Substitutions in a minibinder against a DUF951 domain-containing protein

The target was a DUF951 domain-containing protein from Chloroflexota.

Target sequence: MPIEVYVEDIVRLRKVHPCGSYEWRVVRIGADIGLKCLGCGRRILLPRSTFERRLKAFTARSIQARRAHDKQPENQQVPNSSGTEL

Starting binder sequence: GESEKEREKRRKMLKERIAVLTEAILKMKKISEKDIEKLNFLIYLFNKFDSIEAQEKILTKADVLYFTID

This is the structural model for those sequences.
Amino acid sequence: MPIEVYVEDIVRLRKVHPCGSYEWRVVRIGADIGLKCLGCGRRILLPRSTFERRLKAFTARSIQARRAHDKQPENQQVPNSSGTEL
Amino acid sequence: GESEKEREKRRKMLKERIAVLTEAILKMKKISEKDIEKLNFLIYLFNKFDSIEAQEKILTKADVLYFTID
């Protein structure tokens, strides 16, 4: 199942890193997913399938992820404050 | 520009991390014989090479192994 992941997303994995932290920052996207542990700073490069299997949640979404969400047709809203027209 | 003292601190940290990671992997209930063989080879390489850069790459491979085992 393809999961949209963006650089600077913060994720929680289902398996704790031996340093004690579950949280990782996405630092690279491609066939593999680059992650930096927020507990100890280790960088790893997981195969995308392994990353998707371990992913529990997004704990923070990057600006790019939020912009992609806002551009989906069902989520777009025209701001009617109309600051320029008033 | 890293000092000799800073390099020795990194060496100590790498040894501590590979030991903790090794113990965590060996305690996993679903570890296979192939996984144990991969881990033993990584430990062998870690102890064989005295290069911090090589040992960091080996530690990274061990981290990936840890997340790959169910």

All structures and effects on binding described here were predicted by computer, not measured in a laboratory.

1. The first variant combined Asp63Ile + Tyr66Asp in the binder's third helix. Asp63 had hydrogen-bonded to target His17, paired with Arg42 and touched Ile44, while Tyr66 had contacted target Lys15, Val16 and Pro18. The variant ranked far lower than the start, which remained the working design. No reliable complex emerged, and either loss could have been responsible.

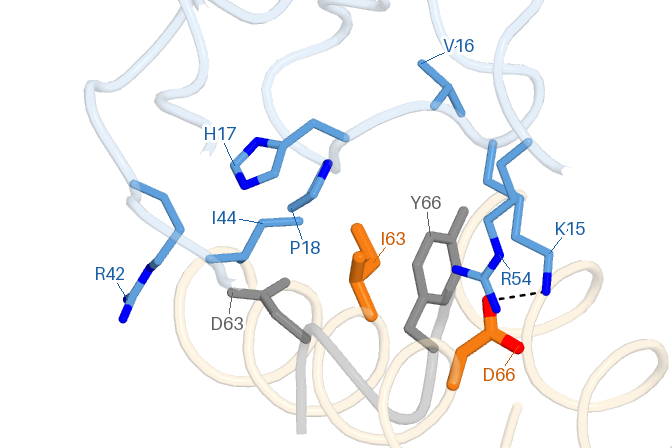
Asp63Ile + Tyr66Asp near target Lys15, His17, Pro18 and Arg42, with old side chains gray, new ones orange and target residues blue. Only one of the repeated predictions is pictured each time, with dashes for its possible hydrogen bonds; some don't hold up in repeat predictions, and the text doesn't count them.

2. Met28Gln + Thr60Asn replaced a methionine lying against target Lys15 and a threonine that hydrogen-bonded to target Arg42 and touched Ile44. This ranked higher and became the working design. Gln28 hydrogen-bonded to target Lys15, and Asn60 to the backbone of target Leu45, while neighboring contacts shifted. Either amide may have helped by finding a polar partner.

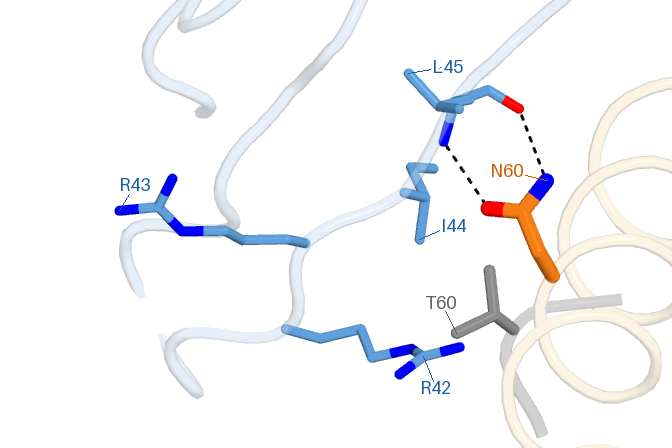
Thr60Asn beside target Arg42, Ile44 and Leu45.

3. Arg17Glu reversed the charge of a first-helix residue that rested against target Arg42, also positive. The result was a far poorer predicted binder and could not be placed reliably. Charge alone would have suggested an improvement, so lost side-chain packing may have mattered more.

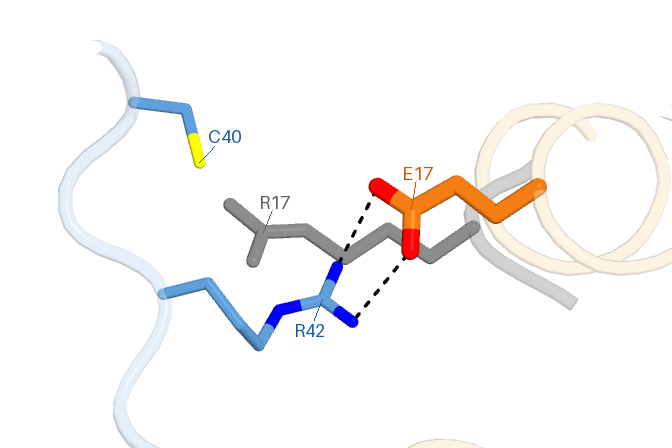
Arg17Glu near target Cys40 and Arg42.

4. Phe67Tyr added a hydroxyl to a ring nestled among target Leu13, Lys15, His17, Trp24, Ile44 and Leu46. The ranking hardly moved, and Phe67 stayed. Tyrosine kept those contacts and also leaned on target Arg54, suggesting that the shared ring did the work.

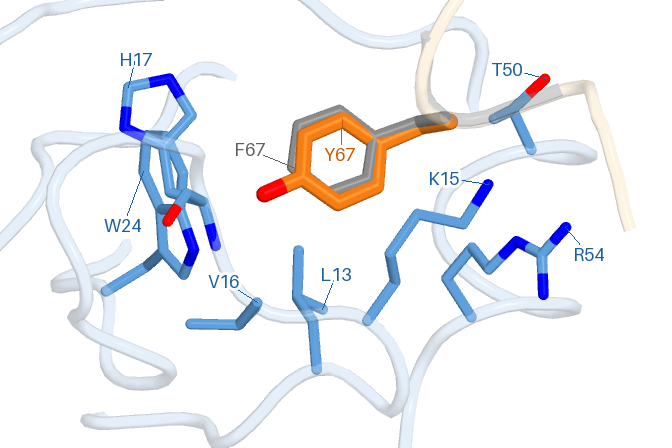
Phe67Tyr among target Leu13, Trp24 and Arg54.

5. Ala24Val + Asn60Tyr enlarged residues that met target Pro18 and Leu45, respectively. The pair ranked far lower. Val24 only grazed the proline, while Tyr60 kept the backbone hydrogen bond and reached target Ile44. Extra bulk at either site may have disturbed the fit.

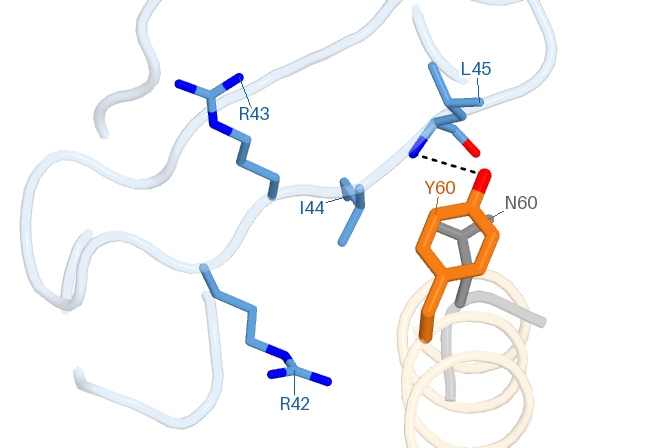
Asn60Tyr beside target Ile44 and Leu45.

6. Phe67Met put a flexible chain in place of the ring lodged against target Leu13, Trp24, Ile44 and Leu46. It ranked far below the working design, with no dependable binding arrangement. Since tyrosine had been tolerated, this pocket probably needed a broad ring as well as hydrophobicity.

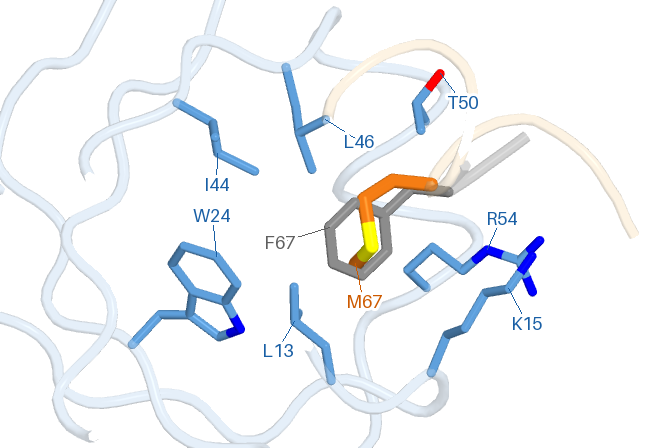
Phe67Met among target Leu13, Trp24, Ile44 and Leu46.

7. Gln28Leu + Leu59Glu changed the glutamine bonded to target Lys15 and a leucine resting on target Arg42. This made a far poorer predicted binder. Glu59 formed a salt bridge with that arginine, but Leu28 found no lasting partner and binder Ala24 left target Pro18. The losses may have outweighed the new ion pair.

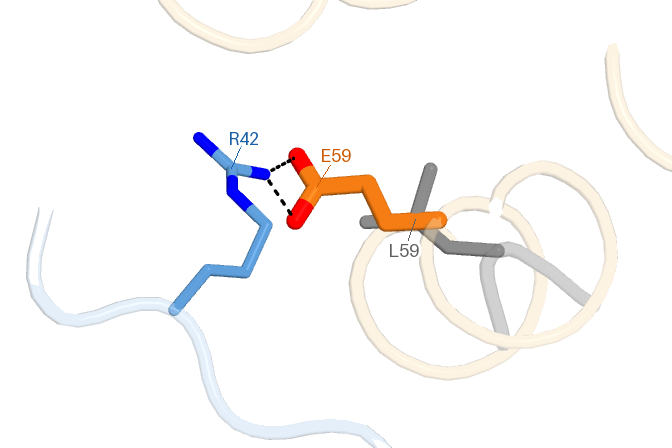
Leu59Glu next to target Arg42.

8. Glu56Gln + Asn60Leu altered a glutamate that skimmed target Arg42 and the asparagine bonded to target Leu45. The variant ranked far lower. Gln56 made no consistent contact, Leu60 touched only target Ile44, and binder Asp63 lost its bond to target His17. Leucine's side chain cannot hydrogen-bond, which plausibly contributed.

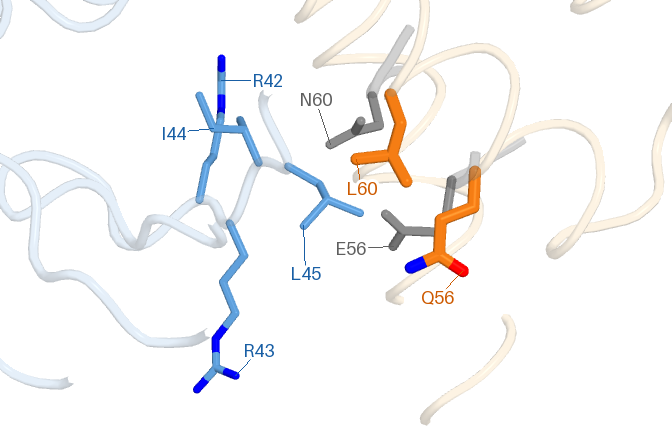
Glu56Gln + Asn60Leu near target Arg42, Ile44 and Leu45.

9. Asp63Glu + Tyr66His lengthened the acid linking target His17 and Arg42 and shrank the ring against target Lys15 and Pro18. Predicted binding was far poorer, and the binder's placement was uncertain. Retaining a charge and a ring was apparently insufficient, although the two effects could not be separated.

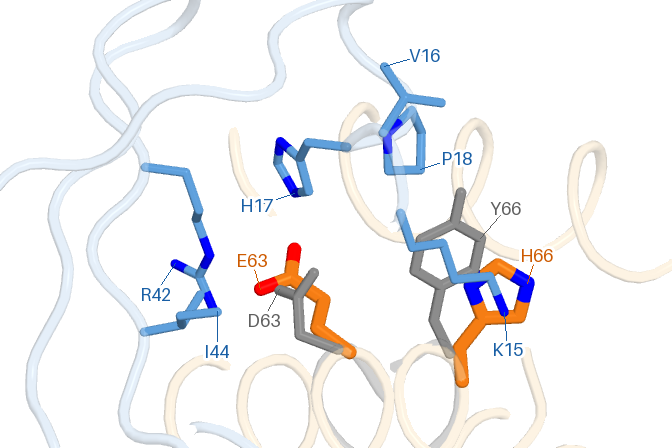
Asp63Glu + Tyr66His, overlaid on the earlier design's pose, near target Lys15, His17, Pro18 and Arg42.

10. Thr68Ala trimmed a residue in only glancing contact with target Thr50, Arg53 and Arg54. It ranked about level and was not adopted. Ala68 hydrogen-bonded to target Arg53 through its own backbone, so the threonine side chain seemed dispensable.

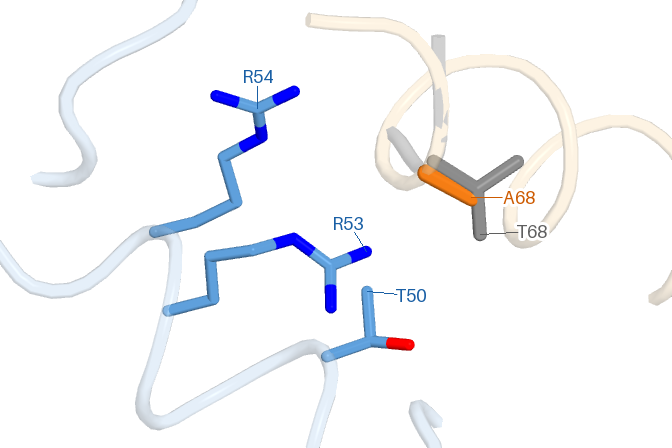
Thr68Ala near target Thr50, Arg53 and Arg54.

11. Val20Ala + Leu59His replaced a valine that brushed target Pro18 and the leucine against target Arg42. The combination ranked far lower and yielded no credible complex. Both substitutions reduced nonpolar surface, a possible cause, but neither was tested alone.

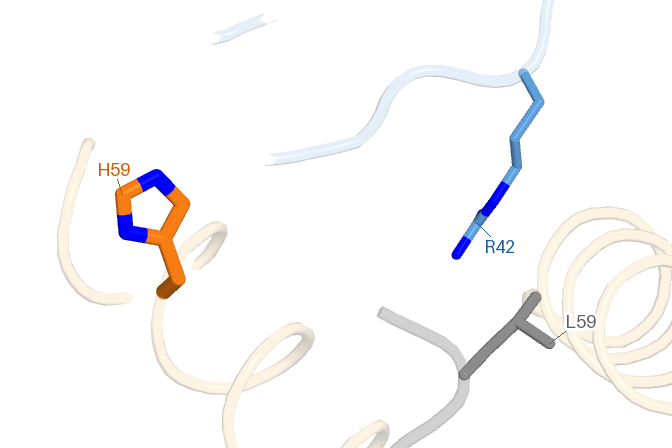
Leu59His, overlaid on the earlier design's pose, beside target Arg42.

12. Asp63Tyr exchanged the acid contacting target His17, Arg42 and Ile44 for an aromatic residue. The variant was a better predicted binder and became the working design. Tyr63 gave up the salt bridge but kept a hydrogen bond to target His17 and lay against all these neighbors. Broader packing with a retained polar bond probably more than repaid the lost charge.

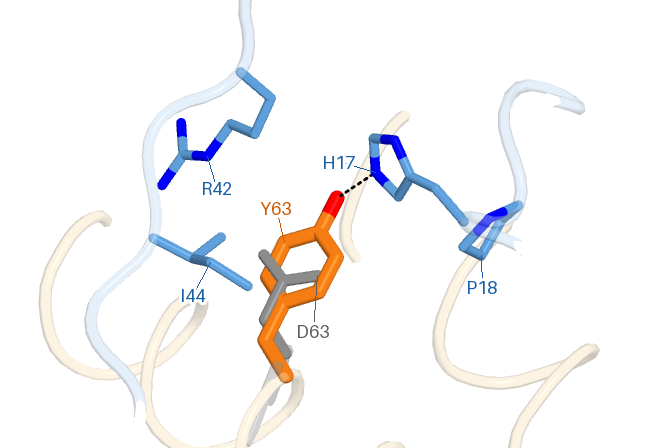
Asp63Tyr among target His17, Arg42 and Ile44.

13. Asn60Phe placed a nonpolar ring where the amide had bonded to the backbone of target Leu45. It ranked far below the new working design. Phe60 rested on target Arg42 instead, and the bond disappeared. Together with the earlier variants, this suggested that the edge of the target strand suited a compact polar side chain.

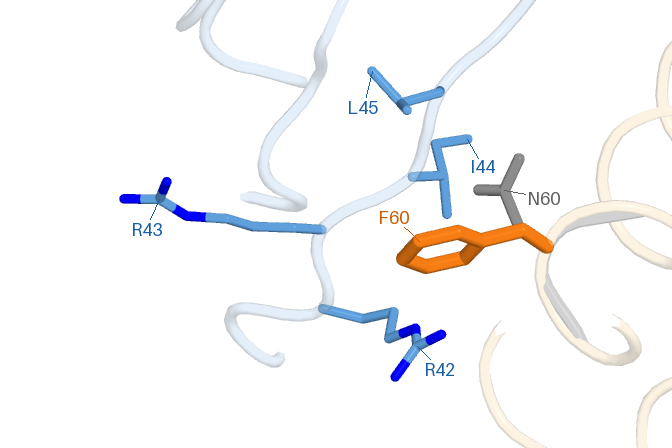
Asn60Phe beside target Arg42, Ile44 and Leu45.

14. Asp70Glu extended the binder's terminal residue, then salt-bridged to target Arg54. The ranking was essentially unchanged, and Asp70 was retained. Glu70 made only faint contact with target Lys15 and Arg54, implying that the bridge contributed little.

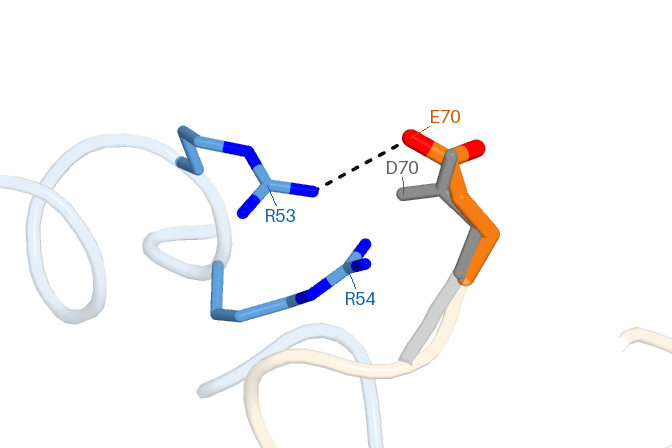
Asp70Glu near target Arg53 and Arg54.

15. Tyr66Lys removed the side chain that covered target Lys15 and Pro18 and hydrogen-bonded to the backbone of target Val16. A far poorer predicted binder resulted, without a well-defined position on the target. Lysine probably could not replace the ring's packing, and its charge may have repelled target Lys15.

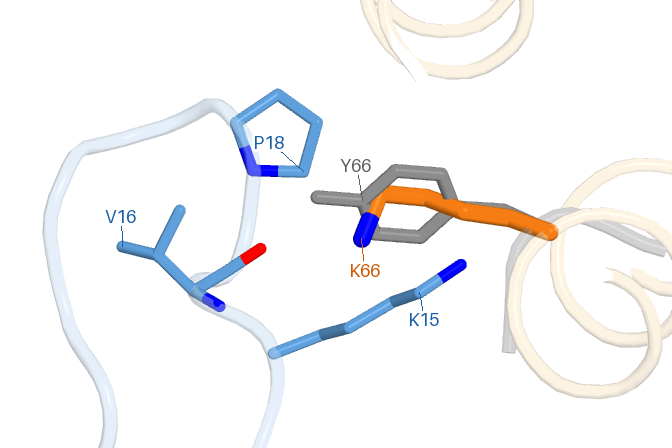
Tyr66Lys, overlaid on the earlier design's pose, near target Lys15, Val16 and Pro18.

16. Tyr63Leu + Tyr66Phe replaced the tyrosines bonded to target His17 and Val16, respectively. This variant ranked far lower, and its modelled complex was unreliable. Both hydroxyls were gone, along with one ring, so nonpolar contact alone seemed inadequate across this pair.

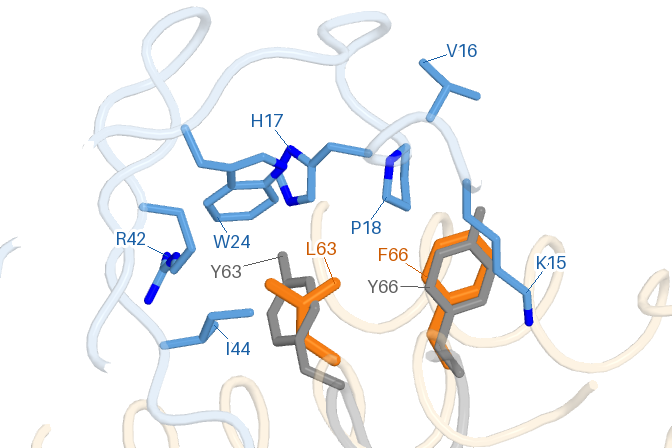
Tyr63Leu + Tyr66Phe near target Val16, His17, Pro18 and Arg42.

17. Arg17Tyr substituted a neutral ring for the positive side chain beside target Arg42. It ranked higher and was carried forward. Tyr17 lay against target Cys40 and Arg42, although binder Leu59 lost contact with that arginine. The ring likely relieved repulsion while supplying packing that glutamate could not.

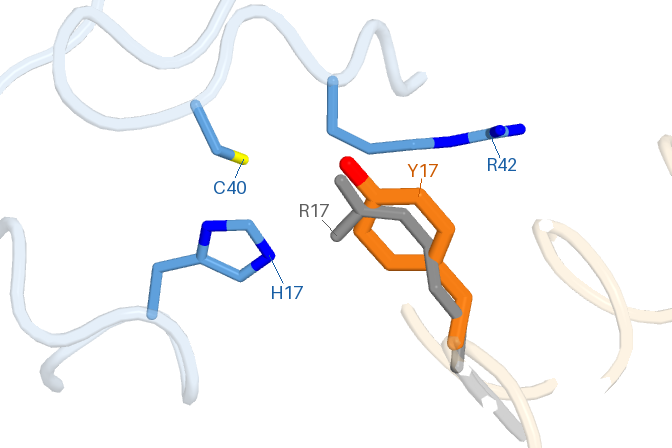
Arg17Tyr near target His17, Cys40 and Arg42.

18. Tyr66Phe + Phe67His changed the tyrosine bonded to target Val16 and the ring in the pocket by target Trp24. Predicted binding was far poorer. Phe66 lost its contacts with target Val16 and Pro18, while His67 no longer reached target Lys15, Trp24 or Ile44. The missing hydroxyl, the smaller and more polar ring, or both could have explained the drop.

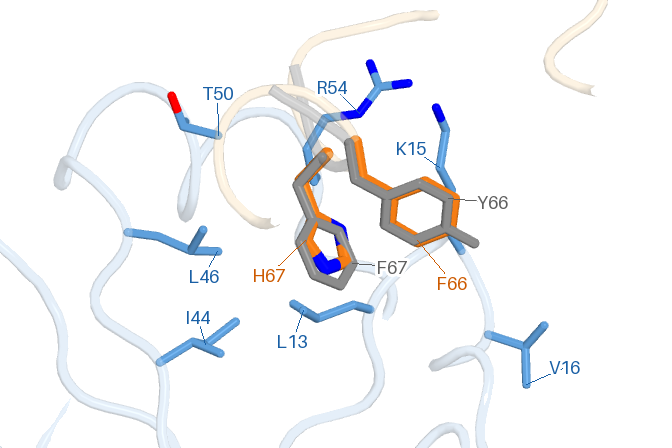
Tyr66Phe + Phe67His among target Leu13, Lys15, Val16 and Leu46.

The best design was variant 17, carrying Arg17Tyr + Met28Gln + Thr60Asn + Asp63Tyr. It ranked far higher than the start, and its interface was predicted with confidence.

Final binder sequence: GESEKEREKRRKMLKEYIAVLTEAILKQKKISEKDIEKLNFLIYLFNKFDSIEAQEKILNKAYVLYFTID

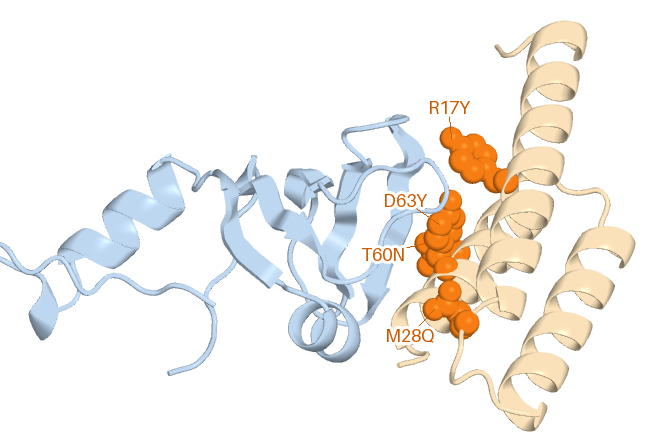
The final complex, with the target pale blue, the binder pale orange and side chains that differ from the start as orange spheres.

The predictions favored an interface carried by aromatic residues on the binder's third helix. Position 67 needed phenylalanine or tyrosine for the pocket lined by target Leu13, Trp24, Ile44 and Leu46. Tyrosine did best at 63 and 66, combining packing with hydrogen bonds to target His17 and the backbone of target Val16. Every variant lacking Tyr66 ranked far lower, though only lysine was tested there alone.

Around this core, the predictions preferred a compact asparagine at binder position 60, facing the backbone of target Leu45, and a neutral ring at 17, against target Cys40 and Arg42. Binder Gln28 offered a polar partner to target Lys15, but its benefit was never isolated. Binder positions 68 and 70 tolerated the small changes tried.

The predictions argued against large or nonpolar residues at binder position 60, methionine at 67 and, less certainly, replacing Leu59. They also discouraged relying on acids to match target Arg42, where tyrosine packing gave better predicted binding than opposite charge.